# Fitting an antibody to a bacterial DUF2958 protein

A tryptophan in a surface loop marked the binding site on the target, a bacterial DUF2958 domain-containing protein. The binder, an antibody Fv, was mutated in rounds, each starting from the best design so far, called the reference. All structures and binding outcomes described here were computed, and none was measured.

Target sequence: MELIPTNIEQRLPPLYATEHVKLGDKIVHVKLFTPWTNWTWFVIEYNPETRICWGLVEGHETEWGYFSLDEIEAVEGRGGLRIERDIHFSVSSVRRLVEQGEIRGLV

Starting antibody: VH: EVQLLQSGAELVRPGALVKLSCKASGFTFTRLAIHWVKQRPEQGLEWFGWILIYKNLAIYDPKFQGKASITADTSSNTAYLQLSSLTSEDTAVYYCAGNIPPRSLMEYWGQGTSVTVSS VL: DVLMTQTPLSLPVSLGDQASISCRSSQSFTFLGGSSFVEWYLQKPGQSPKLLIYKTSNRASGVPDRFSGSGSGTDFTLKISRVEAEDLGVYYCFQTSYELFTFGGGTKLEIK

Antibody residues carry the prefix H: for the heavy chain or L: for the light chain, and unprefixed residues belong to the target. Numbering is sequential along each chain, rather than following an antibody scheme.

In the starting model, H:W50 and L:F101 lay against that tryptophan, W36. CDR-H2 met L81 and E84, while CDR-L1 stretched from W41 and V75 across to H60.

## Round 1

Mutating G to L at position L:33 and F to L at position L:37 weakened predicted binding, so the reference stayed. Within CDR-L1, L:G33 had grazed E63, and L:F37 had rested against N38, G59 and H60. The variant could not be placed reliably on the target, and the loss could not be assigned to either mutation.

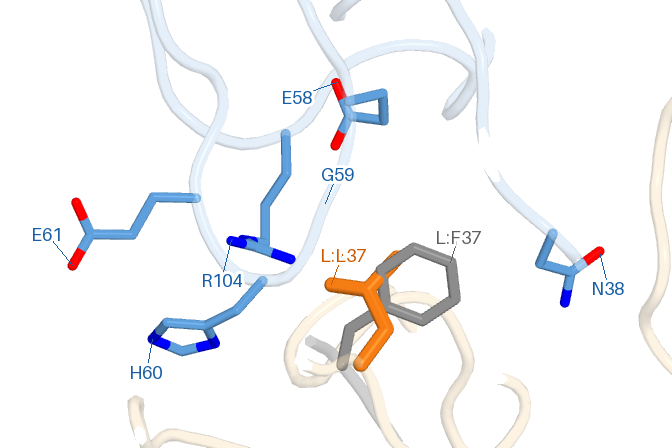
F to L at position L:37 near N38, G59 and H60, with the old side chain grey, the new one orange and target residues blue. Dashes in these pictures mark polar contacts in a single prediction; a bond that most other predictions lack is treated as absent in the text.

## Round 2

With G to D at position L:33, interaction was predicted to be disfavoured, and the mutation was dropped. No dependable pose emerged. Because the glycine had bordered E63, aspartate may have introduced charge repulsion. Alternatively, the loop may have needed glycine's backbone freedom, which would also fit round 1.

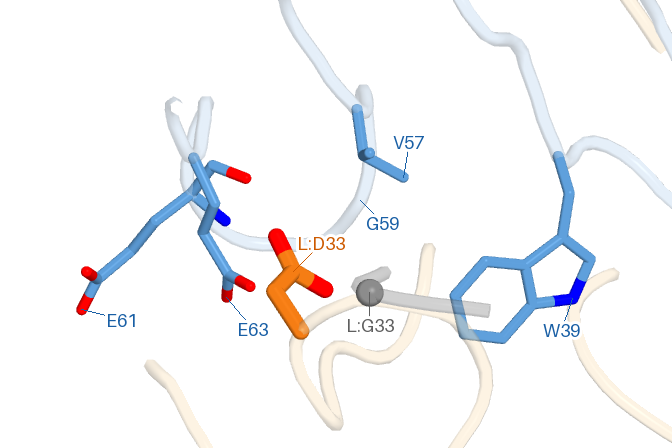
G to D at position L:33, with target residues W39, E61 and E63.

## Round 3

Through G to L at position L:34 and F to L at position L:37, the modelled interaction was reinforced, and this variant became the reference. Glycine had only brushed W39, whereas L:L34 settled against W39 and V57. L:L37 kept N38 and H60, exchanging G59 for W39.

Elsewhere, L:K55 reached G59 and hydrogen bonds formed from L:N58 to R104 and from L:T96 to T37, although H:P102 lost D86. Better hydrophobic cover of W39 was a plausible cause, but this round did not separate the mutations.

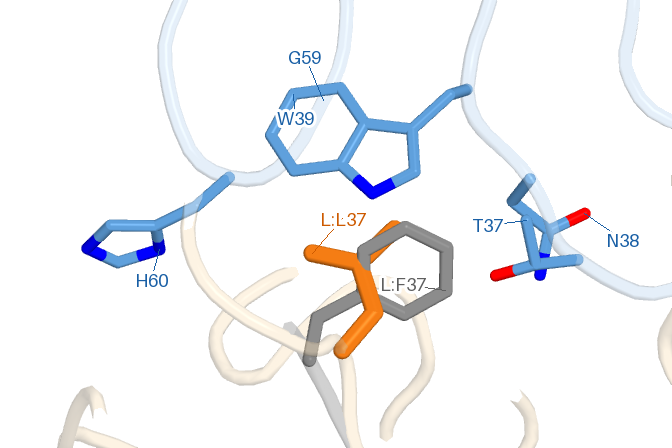
F to L at position L:37, with target residues N38, W39, G59 and H60.

## Round 4

Mutating P to M at position H:102 greatly weakened predicted binding, and proline was retained. This CDR-H3 residue had sat against K31 and F33 on a target strand. The methionine variant had no trustworthy placement, perhaps because a long, flexible side chain could not reproduce proline's compact shape and backbone restraint.

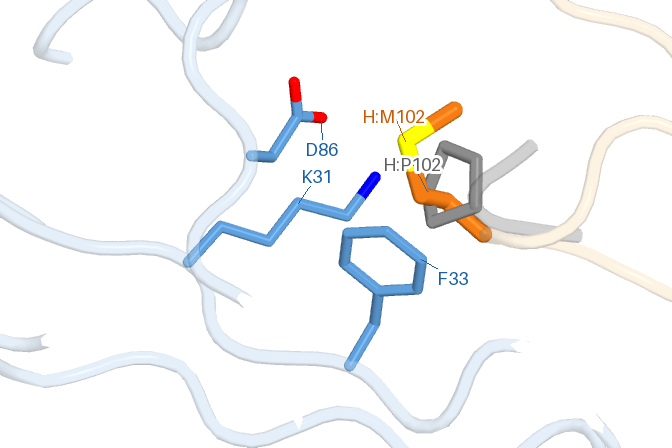
P to M at position H:102, beside target residues K31, F33 and D86.

## Round 5

With Y to H at position H:54 and F to V at position L:31, interaction was predicted to be strongly disfavoured, and neither was kept. In CDR-H2, H:Y54 had hydrogen-bonded to E84. In CDR-L1, L:F31 had nestled among T34, W36, W39, W41 and V75. Either smaller replacement might have fallen short of its partners, but the new arrangement was uncertain.

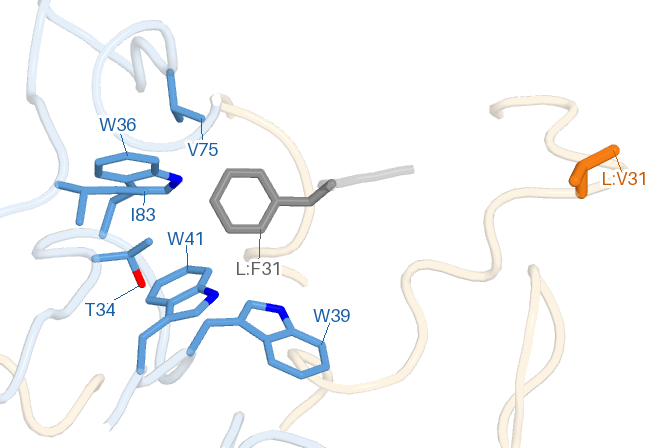
F to V at position L:31, among target residues W36, W39, W41 and V75.

## Round 6

Owing to F to W at position L:31, the modelled interaction was severely undermined, and the reference stood. No credible pose was found, although the side chain remained aromatic. The larger indole probably did not fit the tryptophan-rich patch that had accommodated phenylalanine.

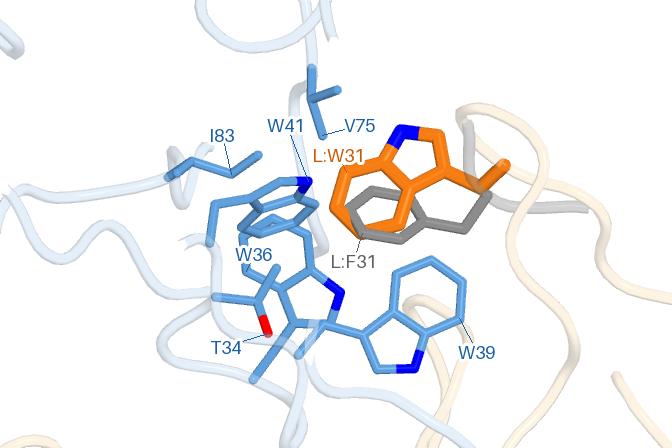
F to W at position L:31, among target residues T34, W36, W39 and W41.

## Round 7

Mutating L to Y at position H:105 and L to I at position L:32 sharply weakened predicted binding, and both were discarded. H:L105 in CDR-H3 had skimmed N38, while L:L32 in CDR-L1 had leaned on W41, E71 and V75. Tyrosine's bulk or isoleucine's branching near the backbone could have disturbed the fit, but there were no reliable new contacts to consult.

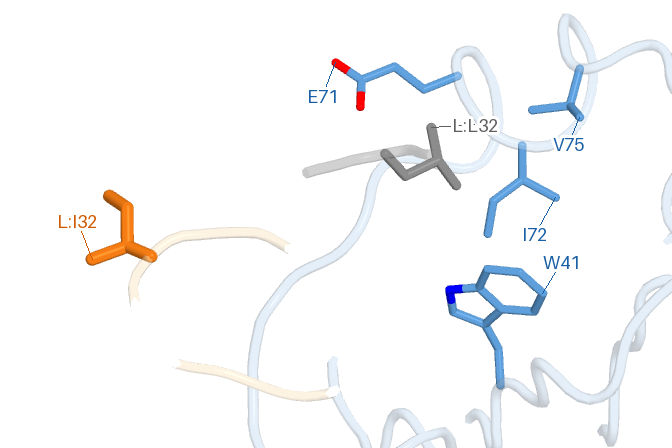
L to I at position L:32, with target residues W41, E71, I72 and V75.

## Round 8

With L to K at position L:32, interaction was predicted to be heavily disfavoured, so leucine remained. The variant's position on the target was unresolved. Placing a charge against nonpolar W41 and V75 probably cost more than the neighbouring acid E71 could repay.

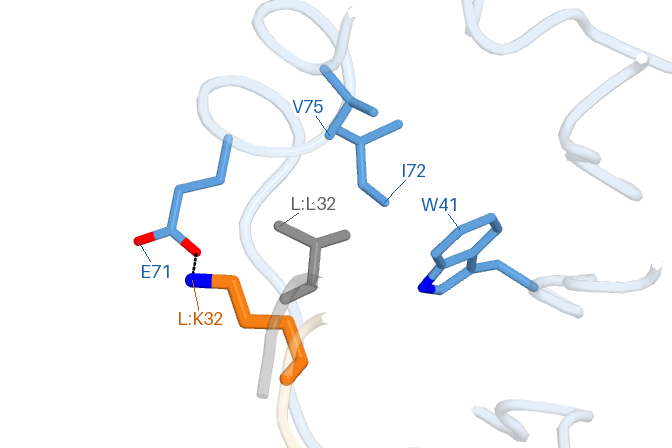
L to K at position L:32, beside target residues W41, E71 and V75.

## Round 9

Through L to F at position H:57 and F to G at position L:101, the computed interaction was badly undermined, and the pair was rejected. H:L57 in CDR-H2 had only a glancing contact with L81, whereas L:F101 in CDR-L3 had pressed against W36 and R78. Removing that ring was a plausible cost, although the paired mutations and an unreliable pose left the cause open.

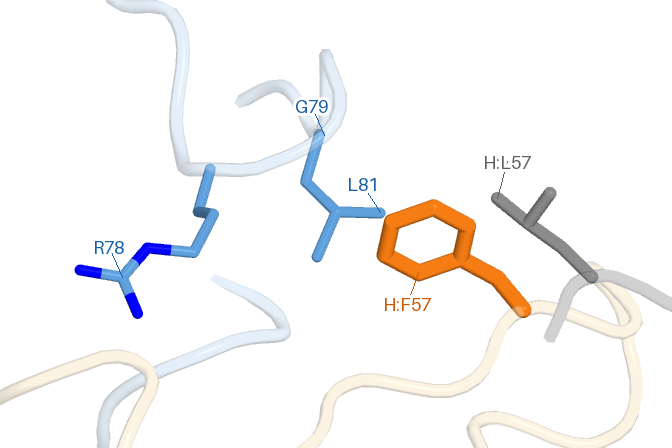
L to F at position H:57, near target residues R78, G79 and L81.

## Round 10

Mutating N to S at position L:58 and S to D at position L:97 improved predicted binding, and both entered the reference. In CDR-L2, L:S58 kept asparagine's hydrogen bond to R104 but gave up its packing there. In CDR-L3, L:D97 lightly touched W36, as serine had, and also T37.

Elsewhere, L:K55 gained packing and a salt bridge with E58, and H:P102 recovered D86. The benefit may therefore have been indirect, and neither mutation could be credited alone.

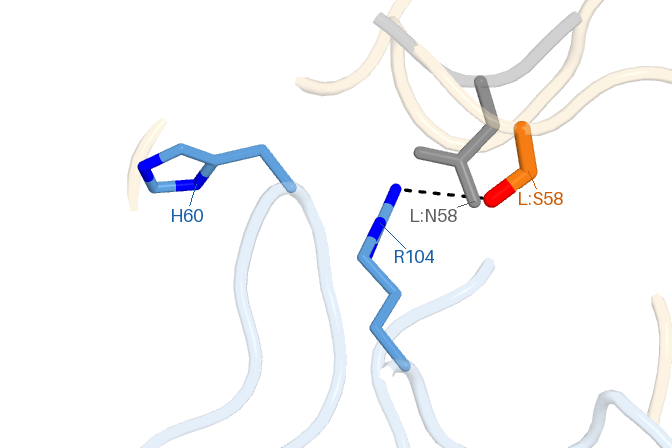
N to S at position L:58, with target residues H60 and R104.

## Round 11

With the reversion of L to G at position L:34, interaction was predicted to be strongly disfavoured, and leucine was kept. In this reference it had covered W39 and W41, whereas glycine scarcely reached W39. Despite some gains elsewhere, L:S35 lost its backbone hydrogen bond to W39, L:L32 lost E71 and H:P102 lost K31. This isolated the value of L:L34, which probably lay in covering the tryptophan rings.

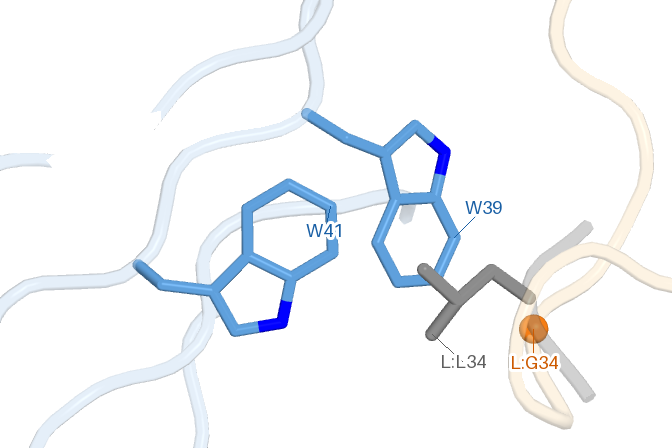
L to G at position L:34, beside target residues W39 and W41.

## Round 12

Owing to R to Q at position H:31 and Y to E at position L:98, the modelled interaction was greatly undermined, and neither was carried forward. H:Q31 in CDR-H1 preserved arginine's hydrogen bond and packing with H88. In CDR-L3, L:E98 replaced tyrosine's faint contacts with W36, E76 and R78 by a salt bridge to R78.

These local contacts did not explain the decline. The cost may have arisen in CDR-H3, where H:P102 lost D86 and H:S104 lost contacts with T37 and N38.

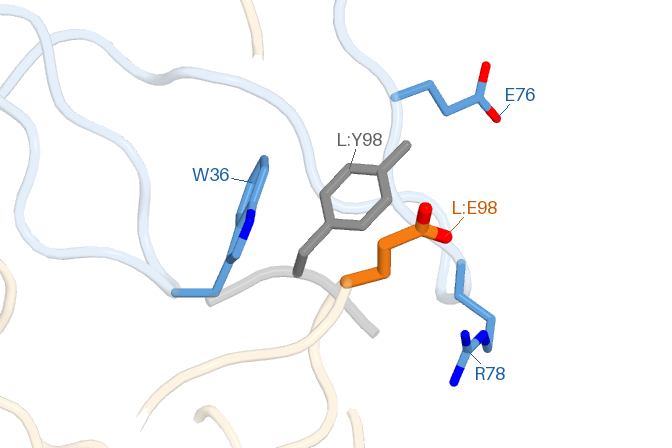
Y to E at position L:98, with target residues W36, E76 and R78.

## Round 13

Mutating L to I at position L:37 and T to L at position L:96 greatly weakened predicted binding, leaving the reference unchanged. L:I37 held N38, W39 and H60 but lost G59. In CDR-L3, L:L96 exchanged threonine's hydrogen bonding with T37 for packing against W36. Hydrogen bonds from L:S35 to W39 and from L:S57 to R104 also disappeared. The new contacts apparently did not compensate, though either mutation could have been responsible.

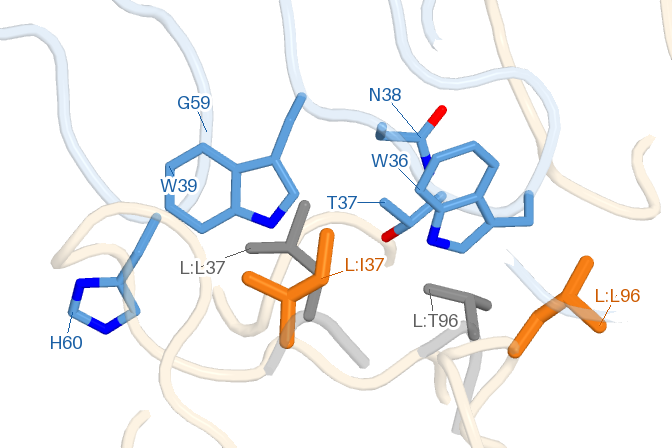
L to I at position L:37 and T to L at position L:96, with target residues W36 to W39, G59 and H60.

## Round 14

With L to Y at position L:37 and S to H at position L:57, interaction was predicted to be disfavoured, and both were set aside. Tyrosine kept leucine's partners and added hydrogen bonds to the backbone of G59 and H60. In CDR-L2, however, L:H57 merely brushed H60 and R104, losing serine's hydrogen bond to the latter. L:E39 lost its bond to N38, and L:K55 lost E58 packing and its backbone bond to R104. These losses seemed to outweigh the additions.

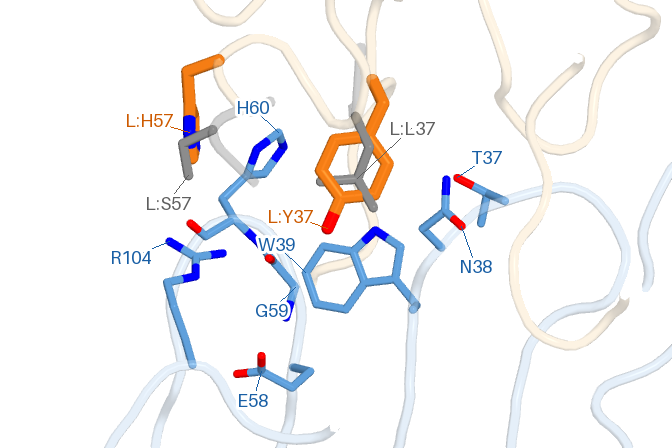
L to Y at position L:37 and S to H at position L:57, near target residues N38, G59, H60 and R104.

## Round 15

Through L to S at position L:37, the computed interaction was severely undermined, and leucine stayed. It had spanned N38, W39, G59 and H60, while serine made no lasting contact. The bond from L:S57 to R104 also vanished. A small polar side chain was presumably unable to bridge these target loops.

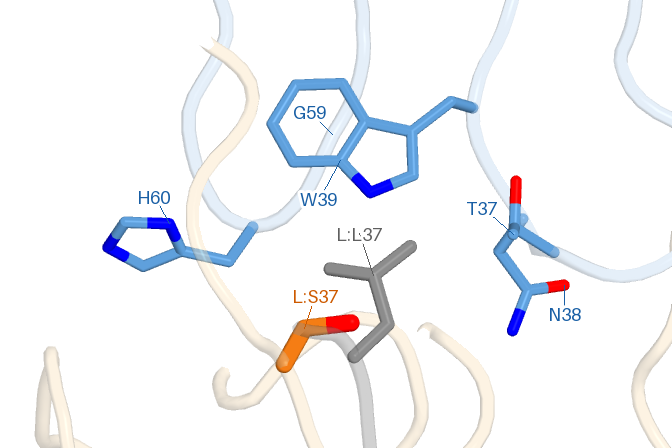
L to S at position L:37, among target residues N38, W39, G59 and H60.

## Round 16

Mutating I to K at position H:59 and Y to Q at position L:54 sharply weakened predicted binding, and the reference was retained. H:I59 in CDR-H2 had lain against R78, G79 and L81, while the framework residue L:Y54 had hardly met G101. Repulsion between lysine and R78 was conceivable, but the variant could not be positioned with confidence and neither mutation was tested alone.

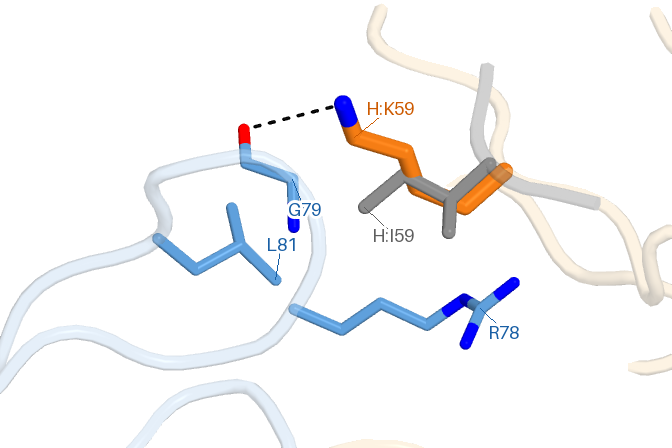
I to K at position H:59, beside target residues R78, G79 and L81.

## Round 17

With L to D at position H:105, interaction was predicted to be strongly favoured, and the variant became the reference. Leucine had only grazed N38, but aspartate hydrogen-bonded to it, while L:E39 lost its own bond to that residue. H:S104 gained packing against W36 and a hydrogen bond to the T37 backbone, and L:T96 bonded to the W36 backbone. A short hydrogen-bond acceptor probably suited N38 better than a bulky side chain and helped CDR-H3 settle against this loop.

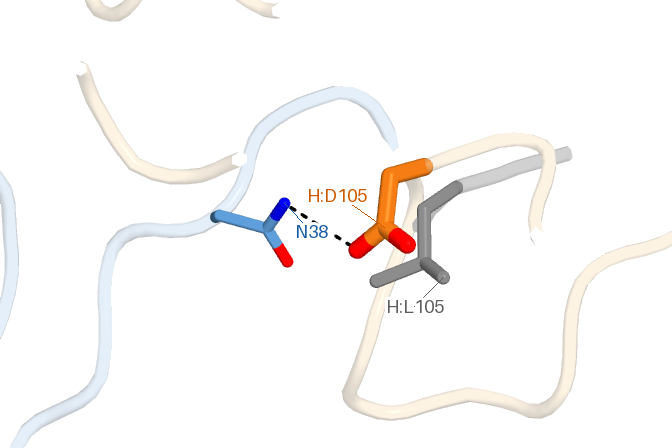
L to D at position H:105, beside target residue N38.

## The resulting antibody

The round 17 variant was the best overall, with a confidently modelled interface and far better predicted binding than the start. It carried the new residues L:L34, L:L37, L:S58, L:D97 and H:D105.

Final antibody: VH: EVQLLQSGAELVRPGALVKLSCKASGFTFTRLAIHWVKQRPEQGLEWFGWILIYKNLAIYDPKFQGKASITADTSSNTAYLQLSSLTSEDTAVYYCAGNIPPRSDMEYWGQGTSVTVSS VL: DVLMTQTPLSLPVSLGDQASISCRSSQSFTFLGLSSLVEWYLQKPGQSPKLLIYKTSSRASGVPDRFSGSGSGTDFTLKISRVEAEDLGVYYCFQTDYELFTFGGGTKLEIK

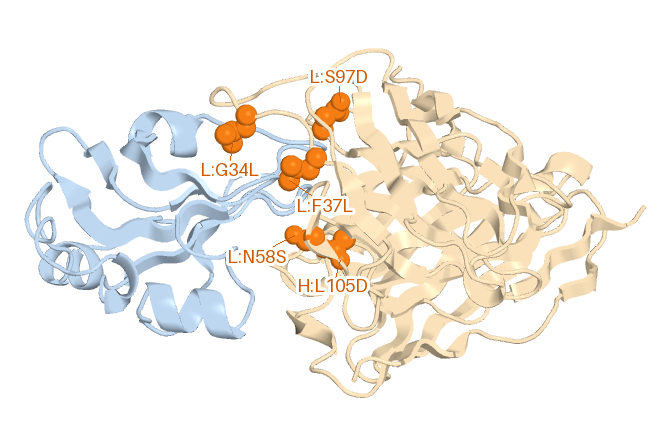
The whole final complex, with the target pale blue, the antibody pale orange and side chains that differ from the start as orange spheres.

## What the target asked of a binder

The predictions favoured closely fitted hydrophobic side chains from CDR-L1 around W39 and W41: phenylalanine at L:31 and leucines at L:32, L:34 and L:37. Single mutations argued against a larger ring at L:31, a positive charge at L:32, and very small residues at L:34 or L:37. Glycine was preferred at L:33, beside acidic E63.

In CDR-H3, the models favoured proline at H:102 against K31 and F33, and aspartate at H:105 as a partner for N38. The serine at L:58 and aspartate at L:97 were supported only as a pair.

With less direct evidence, the predictions also favoured keeping aromatic L:Y98 and L:F101 against W36, hydrophobic H:I59 against L81, and hydrogen bonds from H:Y54 to E84, L:S57 to R104 and L:T96 to the W36 loop. They disfavoured variants that bought a new salt bridge or hydrogen bond at the expense of the wider network of contacts.